Substitutions in a minibinder against a putative phiE125 gp8 family phage protein

The target is a putative phiE125 gp8 family phage protein from Rhodobacterales, possibly a single domain of it.

Target sequence: MPTRQTTPPAALPVTREELKAHLRITSTAEDDLLDGCLAAAIDEIDGTGLLGRAMISASYTLTRGPAAARDVELEIGPAQSLEAIAFVKADGSTVAGDIGDFALISDGERAFVRGDWPSGLGDRPDAISITYRAGFGDTAAAVPATLRHAVKLLAAHRFEVRDEVVIGTVATQIPLGVERLVNLNRVRVFG

Starting binder: SPDYVIIDGHEVRFLPNEDDPTKVIVEIDGDESNMLDYKIEDIEDFLEDFPELRELYEKFLKENQ

In silico complex, binder last:
Amino acid sequence: MPTRQTTPPAALPVTREELKAHLRITSTAEDDLLDGCLAAAIDEIDGTGLLGRAMISASYTLTRGPAAARDVELEIGPAQSLEAIAFVKADGSTVAGDIGDFALISDGERAFVRGDWPSGLGDRPDAISITYRAGFGDTAAAVPATLRHAVKLLAAHRFEVRDEVVIGTVATQIPLGVERLVNLNRVRVFG
Amino acid sequence: SPDYVIIDGHEVRFLPNEDDPTKVIVEIDGDESNMLDYKIEDIEDFLEDFPELRELYEKFLKENQ
């Protein structure tokens, strides 16, 4: 996937204390393990994971080769703002683009950066770099409740099966209910 | 009162699980591919995340006693 998270989100969509309440755990003995399970669940869903969208807003960088069309589609949304654009020229030098020459076009699901992309760029997969902010917002309250529930269910599942001997792939699978909750929030693709 | 509540823009309702009486079905948008299958003992966890569904669930229980 040519898009990478370049600055992590500043908050969690679900806190350790919310996960503990769900599991009815009152002690601190399992806090480190719970943090690990929560982090794993978030990584499986967030951004380039199962969801394909950012939950808590974070910075992402799309890299691609030279563009002929005016519109370059961003992969991870909901896109909020452009942060930087950079180019690699045919001689290998890097030049900062002026963000003011480009427009972010977003309908809340799909997003494009529109502009007159320079010619004479290097024939390389990172000739254009677009850094932008994406997510539903800066706090858990901005994240759809069904996604927050999916994260909680997955983290709880990983915690509950951690000590069991597993035959086959059952313990590594994402539960069907979690997958269904995540799919409610994915960008819809017709056809 | 309606038989559903809107959550994150989706119609949510409760249905009996006729194959397993220890479970309840959460149906989303009337779509079989979006149905969630909860053990009744676990439904409270769902209701804690979606308190606006609690009245709907209580109605469901009365109608399916």
């Amino acid at each position: 996937m040519p898009t990478r998270q370049t600055t992590p989100p500043a908050a969690l969509p679900v806190t350790r204390e919310e996960l503990k309440a769900h599991l009815r755990i009152t002690s601190t003995a399992e806090d480190d393990l719970l943090d690990g399970c929560l982090a794993a669940a978030i990584d499986e869903i967030d951004g380039t994971g199962l969801l394909g969208r950012a939950m808590i807003s974070a910075s992402y960088t799309l890299t691609r080769g030279p563009a002929a069309a005016r519109d370059v589609e961003l992969e991870i949304g909901p896109a909020q703002s452009l942060e930087a654009i950079a180019f690699v020229k045919a001689d290998g030098s890097t030049v900062a683009g002026d963000i003011g020459d480009f427009a972010l076009i977003s309908d809340g699901e799909r997003a494009f950066v529109r502009g007159d992309w320079p010619s004479g760029l290097g024939d390389r997969p990172d000739a254009i770099s677009i850094t932008y902010r994406a997510g539903f917002g800066d706090t858990a309250a901005a994240v759809p409740a069904t996604l927050r529930h999916a994260v909680k269910l997955l983290a709880a599942h990983r915690f509950e099966v951690r000590d069991e001997v597993v035959i086959g792939t059952v313990a590594t699978q994402i539960p069907l209910g979690v997958e269904r909750l995540v799919n409610l929030n994915r960008v819809r693709v017709f056809g | 009162s309606p038989d559903y509540v809107i959550i994150d823009g989706h119609e949510v309702r409760f249905l009996p699980n006729e194959d397993d009486p220890t479970k309840v079905i959460v149906e989303i948008d009337g779509d079989e591919s979006n149905m969630l299958d909860y053990k009744i003992e676990d439904i409270e966890d769902f209701l804690e995340d979606f308190p606006e569904l609690r009245e709907l669930y209580e109605k469901f229980l009365k109608e399916n006693q």

All structures and effects described here come from computational predictions of the interface, not from measurements.

Q: Round 1 applies P2->D/D8->E to the starting binder, the first parent. P2 makes no lasting target contact, while loop residue D8 rests against the target's P144, A145 and T146, hydrogen bonding to the backbone of the latter two and to the T146 side chain. What happens?

A: Predicted affinity increases, and this becomes the parent. E8 keeps the hydrogen bonds, and D2 stays off the interface. A longer acid may reach the backbone at the start of this target helix more comfortably, though neither substitution is tested alone.

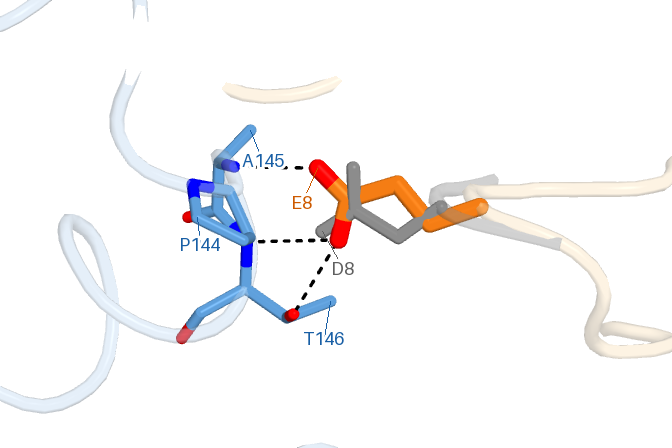
D8->E beside target P144, A145 and T146, with the old side chain gray, the new one orange and target residues blue. These views use one predicted model apiece and draw its polar contacts as dashes; the discussion ignores those that don't recur across predictions.

Q: Binder strand residue L36 lies against the target's G177, R180 and L181. What does L36->M do in round 2?

A: It scores level with the parent, so leucine stays. Methionine covers the same residues, suggesting that either medium-sized hydrophobic side chain suits this patch.

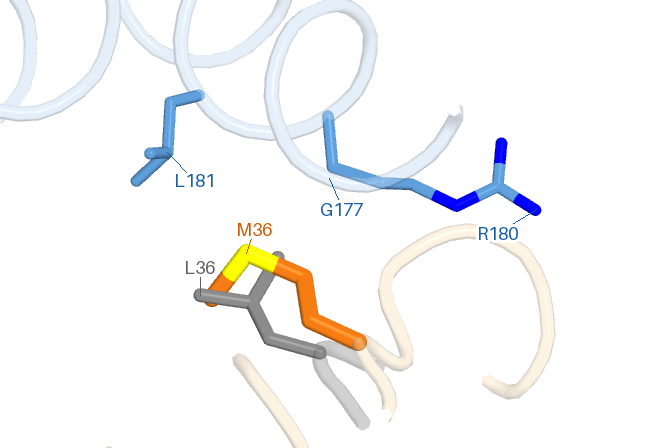
L36->M with target G177, R180 and L181.

Q: Round 3 tries N34->D/D45->Y/D49->Y. Binder N34 grazes target R180 and L184. On the binder's first helix, D45 touches H22 and forms a salt bridge with R24, while D49 hydrogen bonds to H149 and pairs with K152. How does it fare?

A: It scores far below the parent and is dropped. The prediction cannot place the binder reliably, so the new contacts are unknown. Replacing acids with bulky rings beside positive target residues is a plausible cause, but the substitutions cannot be separated.

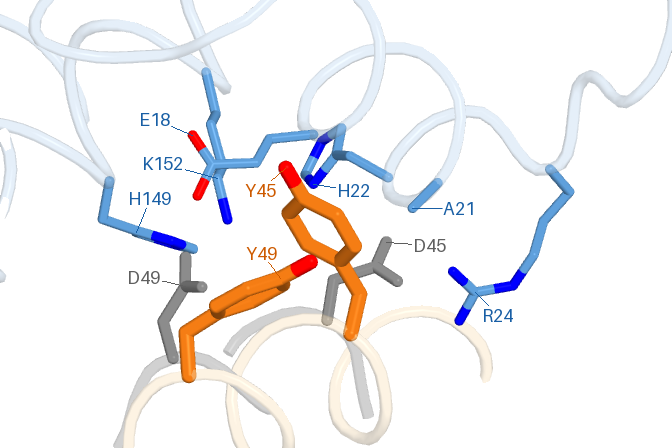
D45->Y and D49->Y overlaid on the parent's pose, near target H22, R24, H149 and K152.

Q: Binder E8 hydrogen bonds to target A145 and T146. What follows from E8->H in round 4?

A: Histidine is predicted to weaken binding sharply, leaving the binder's placement uncertain, and E8 stays. A carboxylate is well suited to accepting hydrogen bonds from the exposed backbone NH groups at a helix start, a role that a largely neutral ring probably cannot fill.

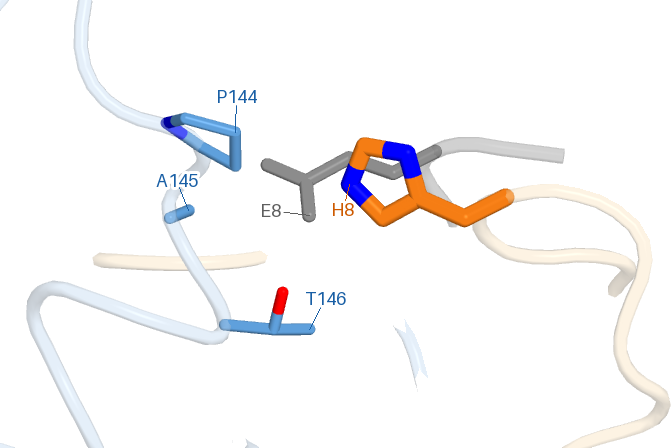
E8->H with target P144, A145 and T146.

Q: Round 5 combines S33->D/M35->S/D45->G. Binder loop residues S33 and M35 hydrogen bond through their backbones to target R180, and D45 meets H22 and R24. Where does this land?

A: It comes out ahead in the prediction and becomes the parent. Both backbone bonds survive, G45 only brushes target R24 and H149, and binder L36 loses touch with R180. An acid near R180 may help, but no substitution can be credited individually. The salt bridge from position 45 is evidently dispensable in this combination.

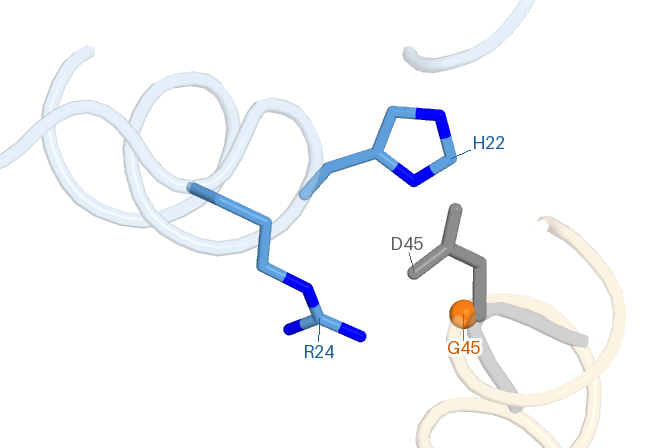
D45->G with target H22 and R24.

Q: Binder strand residue E27 has no persistent contact with the target. What comes of E27->D in round 6?

A: Predicted affinity increases, and the substitution is carried forward. D27 also stays clear of the target, but binder S35 gains a side-chain hydrogen bond to R180, while binder H10 moves off L184. The effect seems indirect, perhaps a small shift of the neighbouring loop.

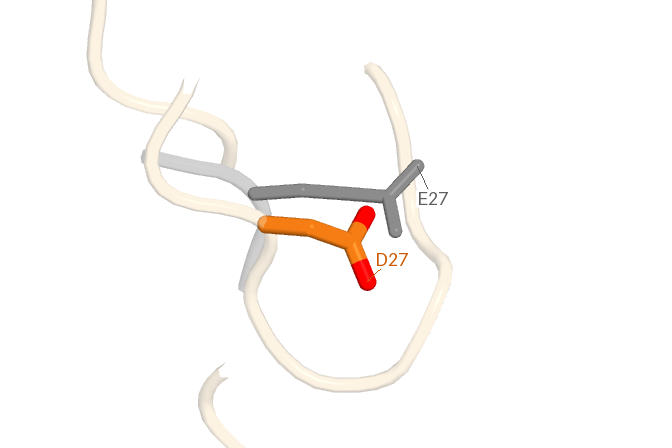
E27->D, with no target residue close enough to be drawn.

Q: In the binder's first helix, E48 forms a salt bridge with target R24. How does round 7's E48->Y compare?

A: It scores below the parent and is set aside. Tyrosine finds no lasting contact, so the likely cost is giving up an interaction with R24 without a replacement.

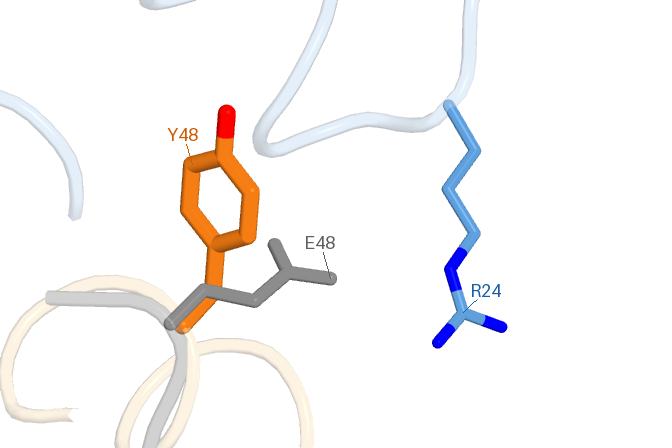
E48->Y with target R24.

Q: Round 8 makes E44->H/E48->D. Binder E44 only skims target R24, the salt bridge partner of E48. What is the result?

A: Predicted affinity is essentially unchanged, and the parent stands. The shorter D48 no longer reaches R24, but H44 lies against that arginine and hydrogen bonds to it. One contact may compensate for the other.

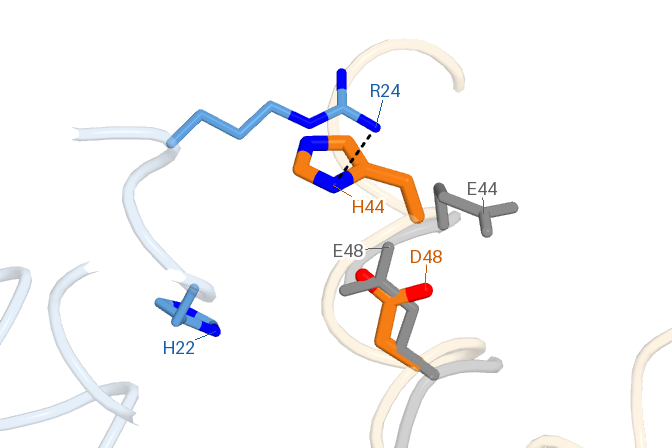
E44->H and E48->D with target H22 and R24.

Q: Binder E8 holds the target's A145 and T146, and D49 engages H149 and K152. What does E8->Q/D49->E bring in round 9?

A: The pair comes out far behind in the prediction, with no dependable binding arrangement, and is discarded. Glutamine keeps the shape of E8 but removes its charge, while glutamate keeps the charge of D49 but adds length. Either change, or both, could be responsible.

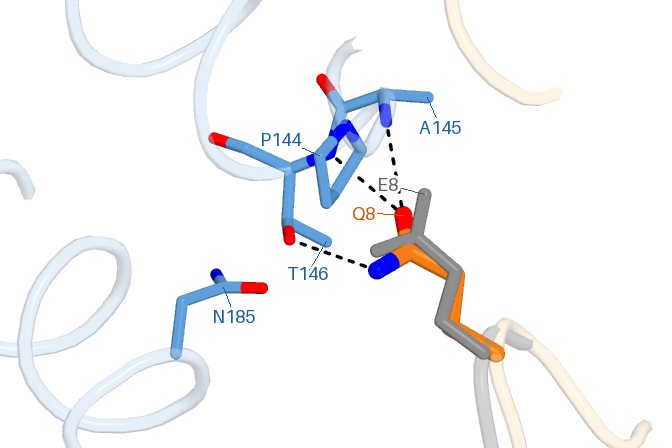
E8->Q with target P144, A145, T146 and N185.

Q: Round 10 introduces I28->Y/G45->Y. Binder strand residue I28 sits against target L184, and G45 lightly touches R24 and H149. How do the tyrosines do?

A: Predicted affinity decreases steeply, so neither is kept. Y28 still meets L184 and Y45 leans on H22 and R24, but binder S35 loses its side-chain bond to R180 and E8 fits less closely against T146. The rings may push the binder out of position. Both variants with Y45 fare badly, though each carries other substitutions.

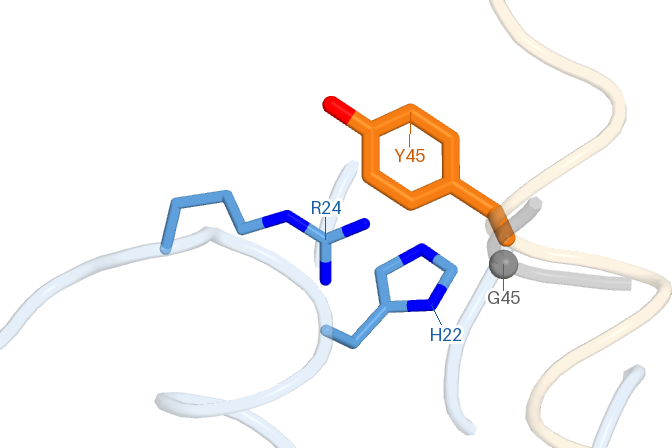
G45->Y with target H22 and R24.

Q: F60, in the binder's second helix, lies away from the interface. What is the effect of F60->W in round 11?

A: The prediction is about even, and F60 remains. Tryptophan does not engage the target either, which probably explains the lack of change.

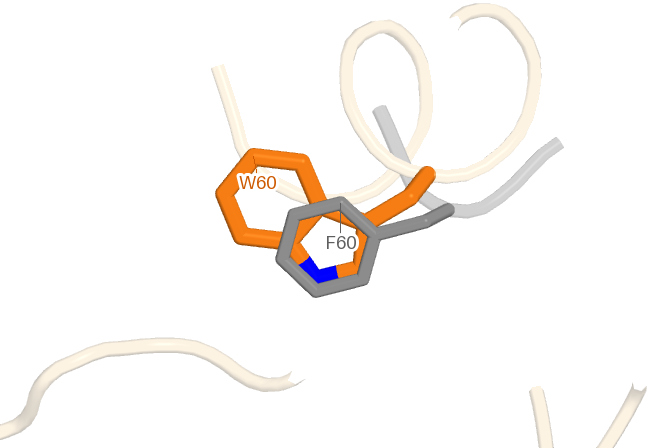
F60->W, with no target residue near enough to be drawn.

Q: Round 12 pairs D33->Q/D49->E. The backbone of binder D33 hydrogen bonds to target R180, and D49 bonds to H149 and K152. What happens?

A: The variant scores far below the parent, which is retained. Q33 keeps the backbone bond. E49 forms salt bridges with target R148 and K152 and still touches H149, but no longer hydrogen bonds to it. That bond may be worth more than the added salt bridge, although losing the negative charge near R180 could also contribute.

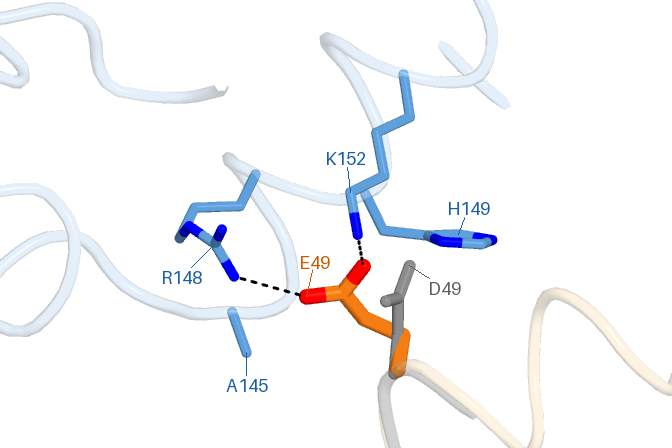
D49->E with target A145, R148, H149 and K152.

Q: Binder strand residue Y38 also hydrogen bonds to target H149. What does Y38->H do in round 13?

A: This single substitution is predicted to weaken binding greatly, and tyrosine stays. H38 has no stable contact with the target. Although histidine can hydrogen bond, it is probably too short to span the distance that the tyrosine hydroxyl covers.

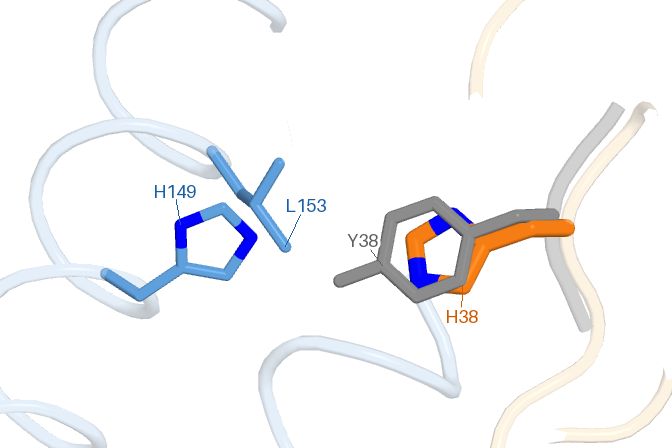
Y38->H with target H149 and L153.

Q: Round 14 tries G30->K/I43->M/E44->H. Binder G30 and I43 do not engage the target, and E44 is at the fringe of target R24. How does it compare?

A: It scores about the same as the parent and is not adopted. K30 and M43 stay off the interface. H44 again contacts and hydrogen bonds to R24, while binder E48 loses its salt bridge. As in round 8, R24 seems to exchange partners without a net gain.

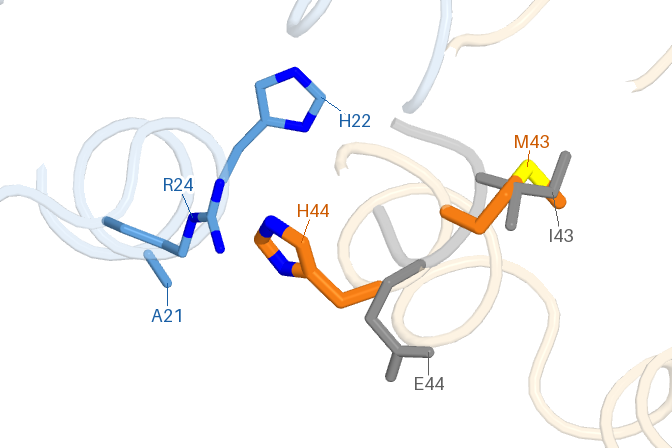
E44->H and I43->M with target A21, H22 and R24.

Q: Round 15 makes E32->W/L36->K/F50->N. Binder E32 grazes target R180, L36 covers G177 and L181, and F50 rests on A145, T146 and H149. What is the outcome?

A: Predicted affinity decreases drastically, no trustworthy placement emerges, and the parent is kept. Putting charged or polar side chains at hydrophobic contact sites is a likely cause, especially with lysine near the positive R180. The share of each substitution, including W32, is unknown.

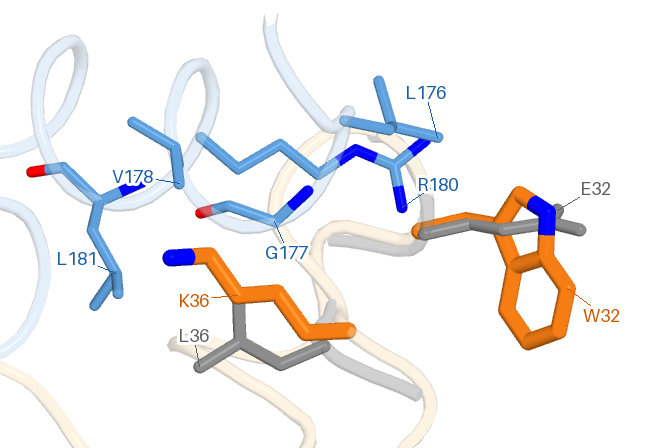
L36->K and E32->W overlaid on the parent's pose, near target G177, R180 and L181.

The best design overall comes from round 6 and carries P2->D/D8->E/E27->D/S33->D/M35->S/D45->G. It scores far above the starting binder, and its interface is predicted with confidence.

Final binder: SDDYVIIEGHEVRFLPNEDDPTKVIVDIDGDEDNSLDYKIEDIEGFLEDFPELRELYEKFLKENQ

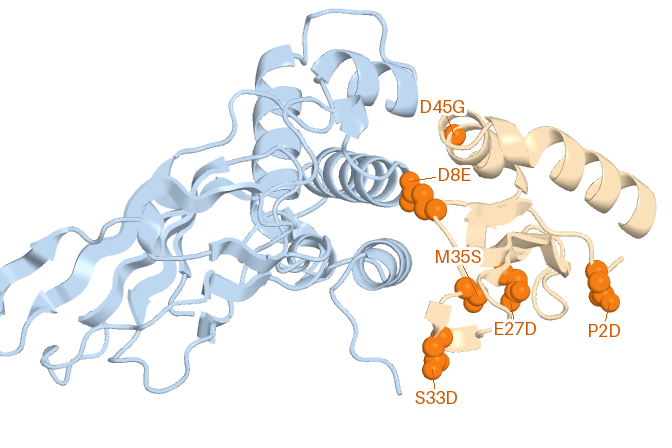
The whole final complex, with the target pale blue, the binder pale orange and side chains that differ from the start as orange spheres.

Along the target helix running from A145 to K152, the predictions favor an acid at binder position 8 to meet the backbone of A145 and T146, a tyrosine at 38 to reach H149, and an aspartate at 49 to engage both H149 and K152. The binder's F46 and F50 add aromatic contact around H149. Histidine at 8 or 38 is strongly disfavored, and every variant that changes D49 falls far behind, though always alongside other substitutions.

On the target helix bearing R180, the predictions favor leucine or methionine at binder position 36 against G177 and L181, with I28 against L184 and the loop containing D33 and S35 hydrogen bonding to R180. Target R24 appears to want a polar partner, either E48 or H44, while glycine suffices at 45. Tyrosine at 48 is best avoided and, on the less direct evidence of combined substitutions, so are bulky rings at 28 and 45 and charged or polar replacements at 36 and 50.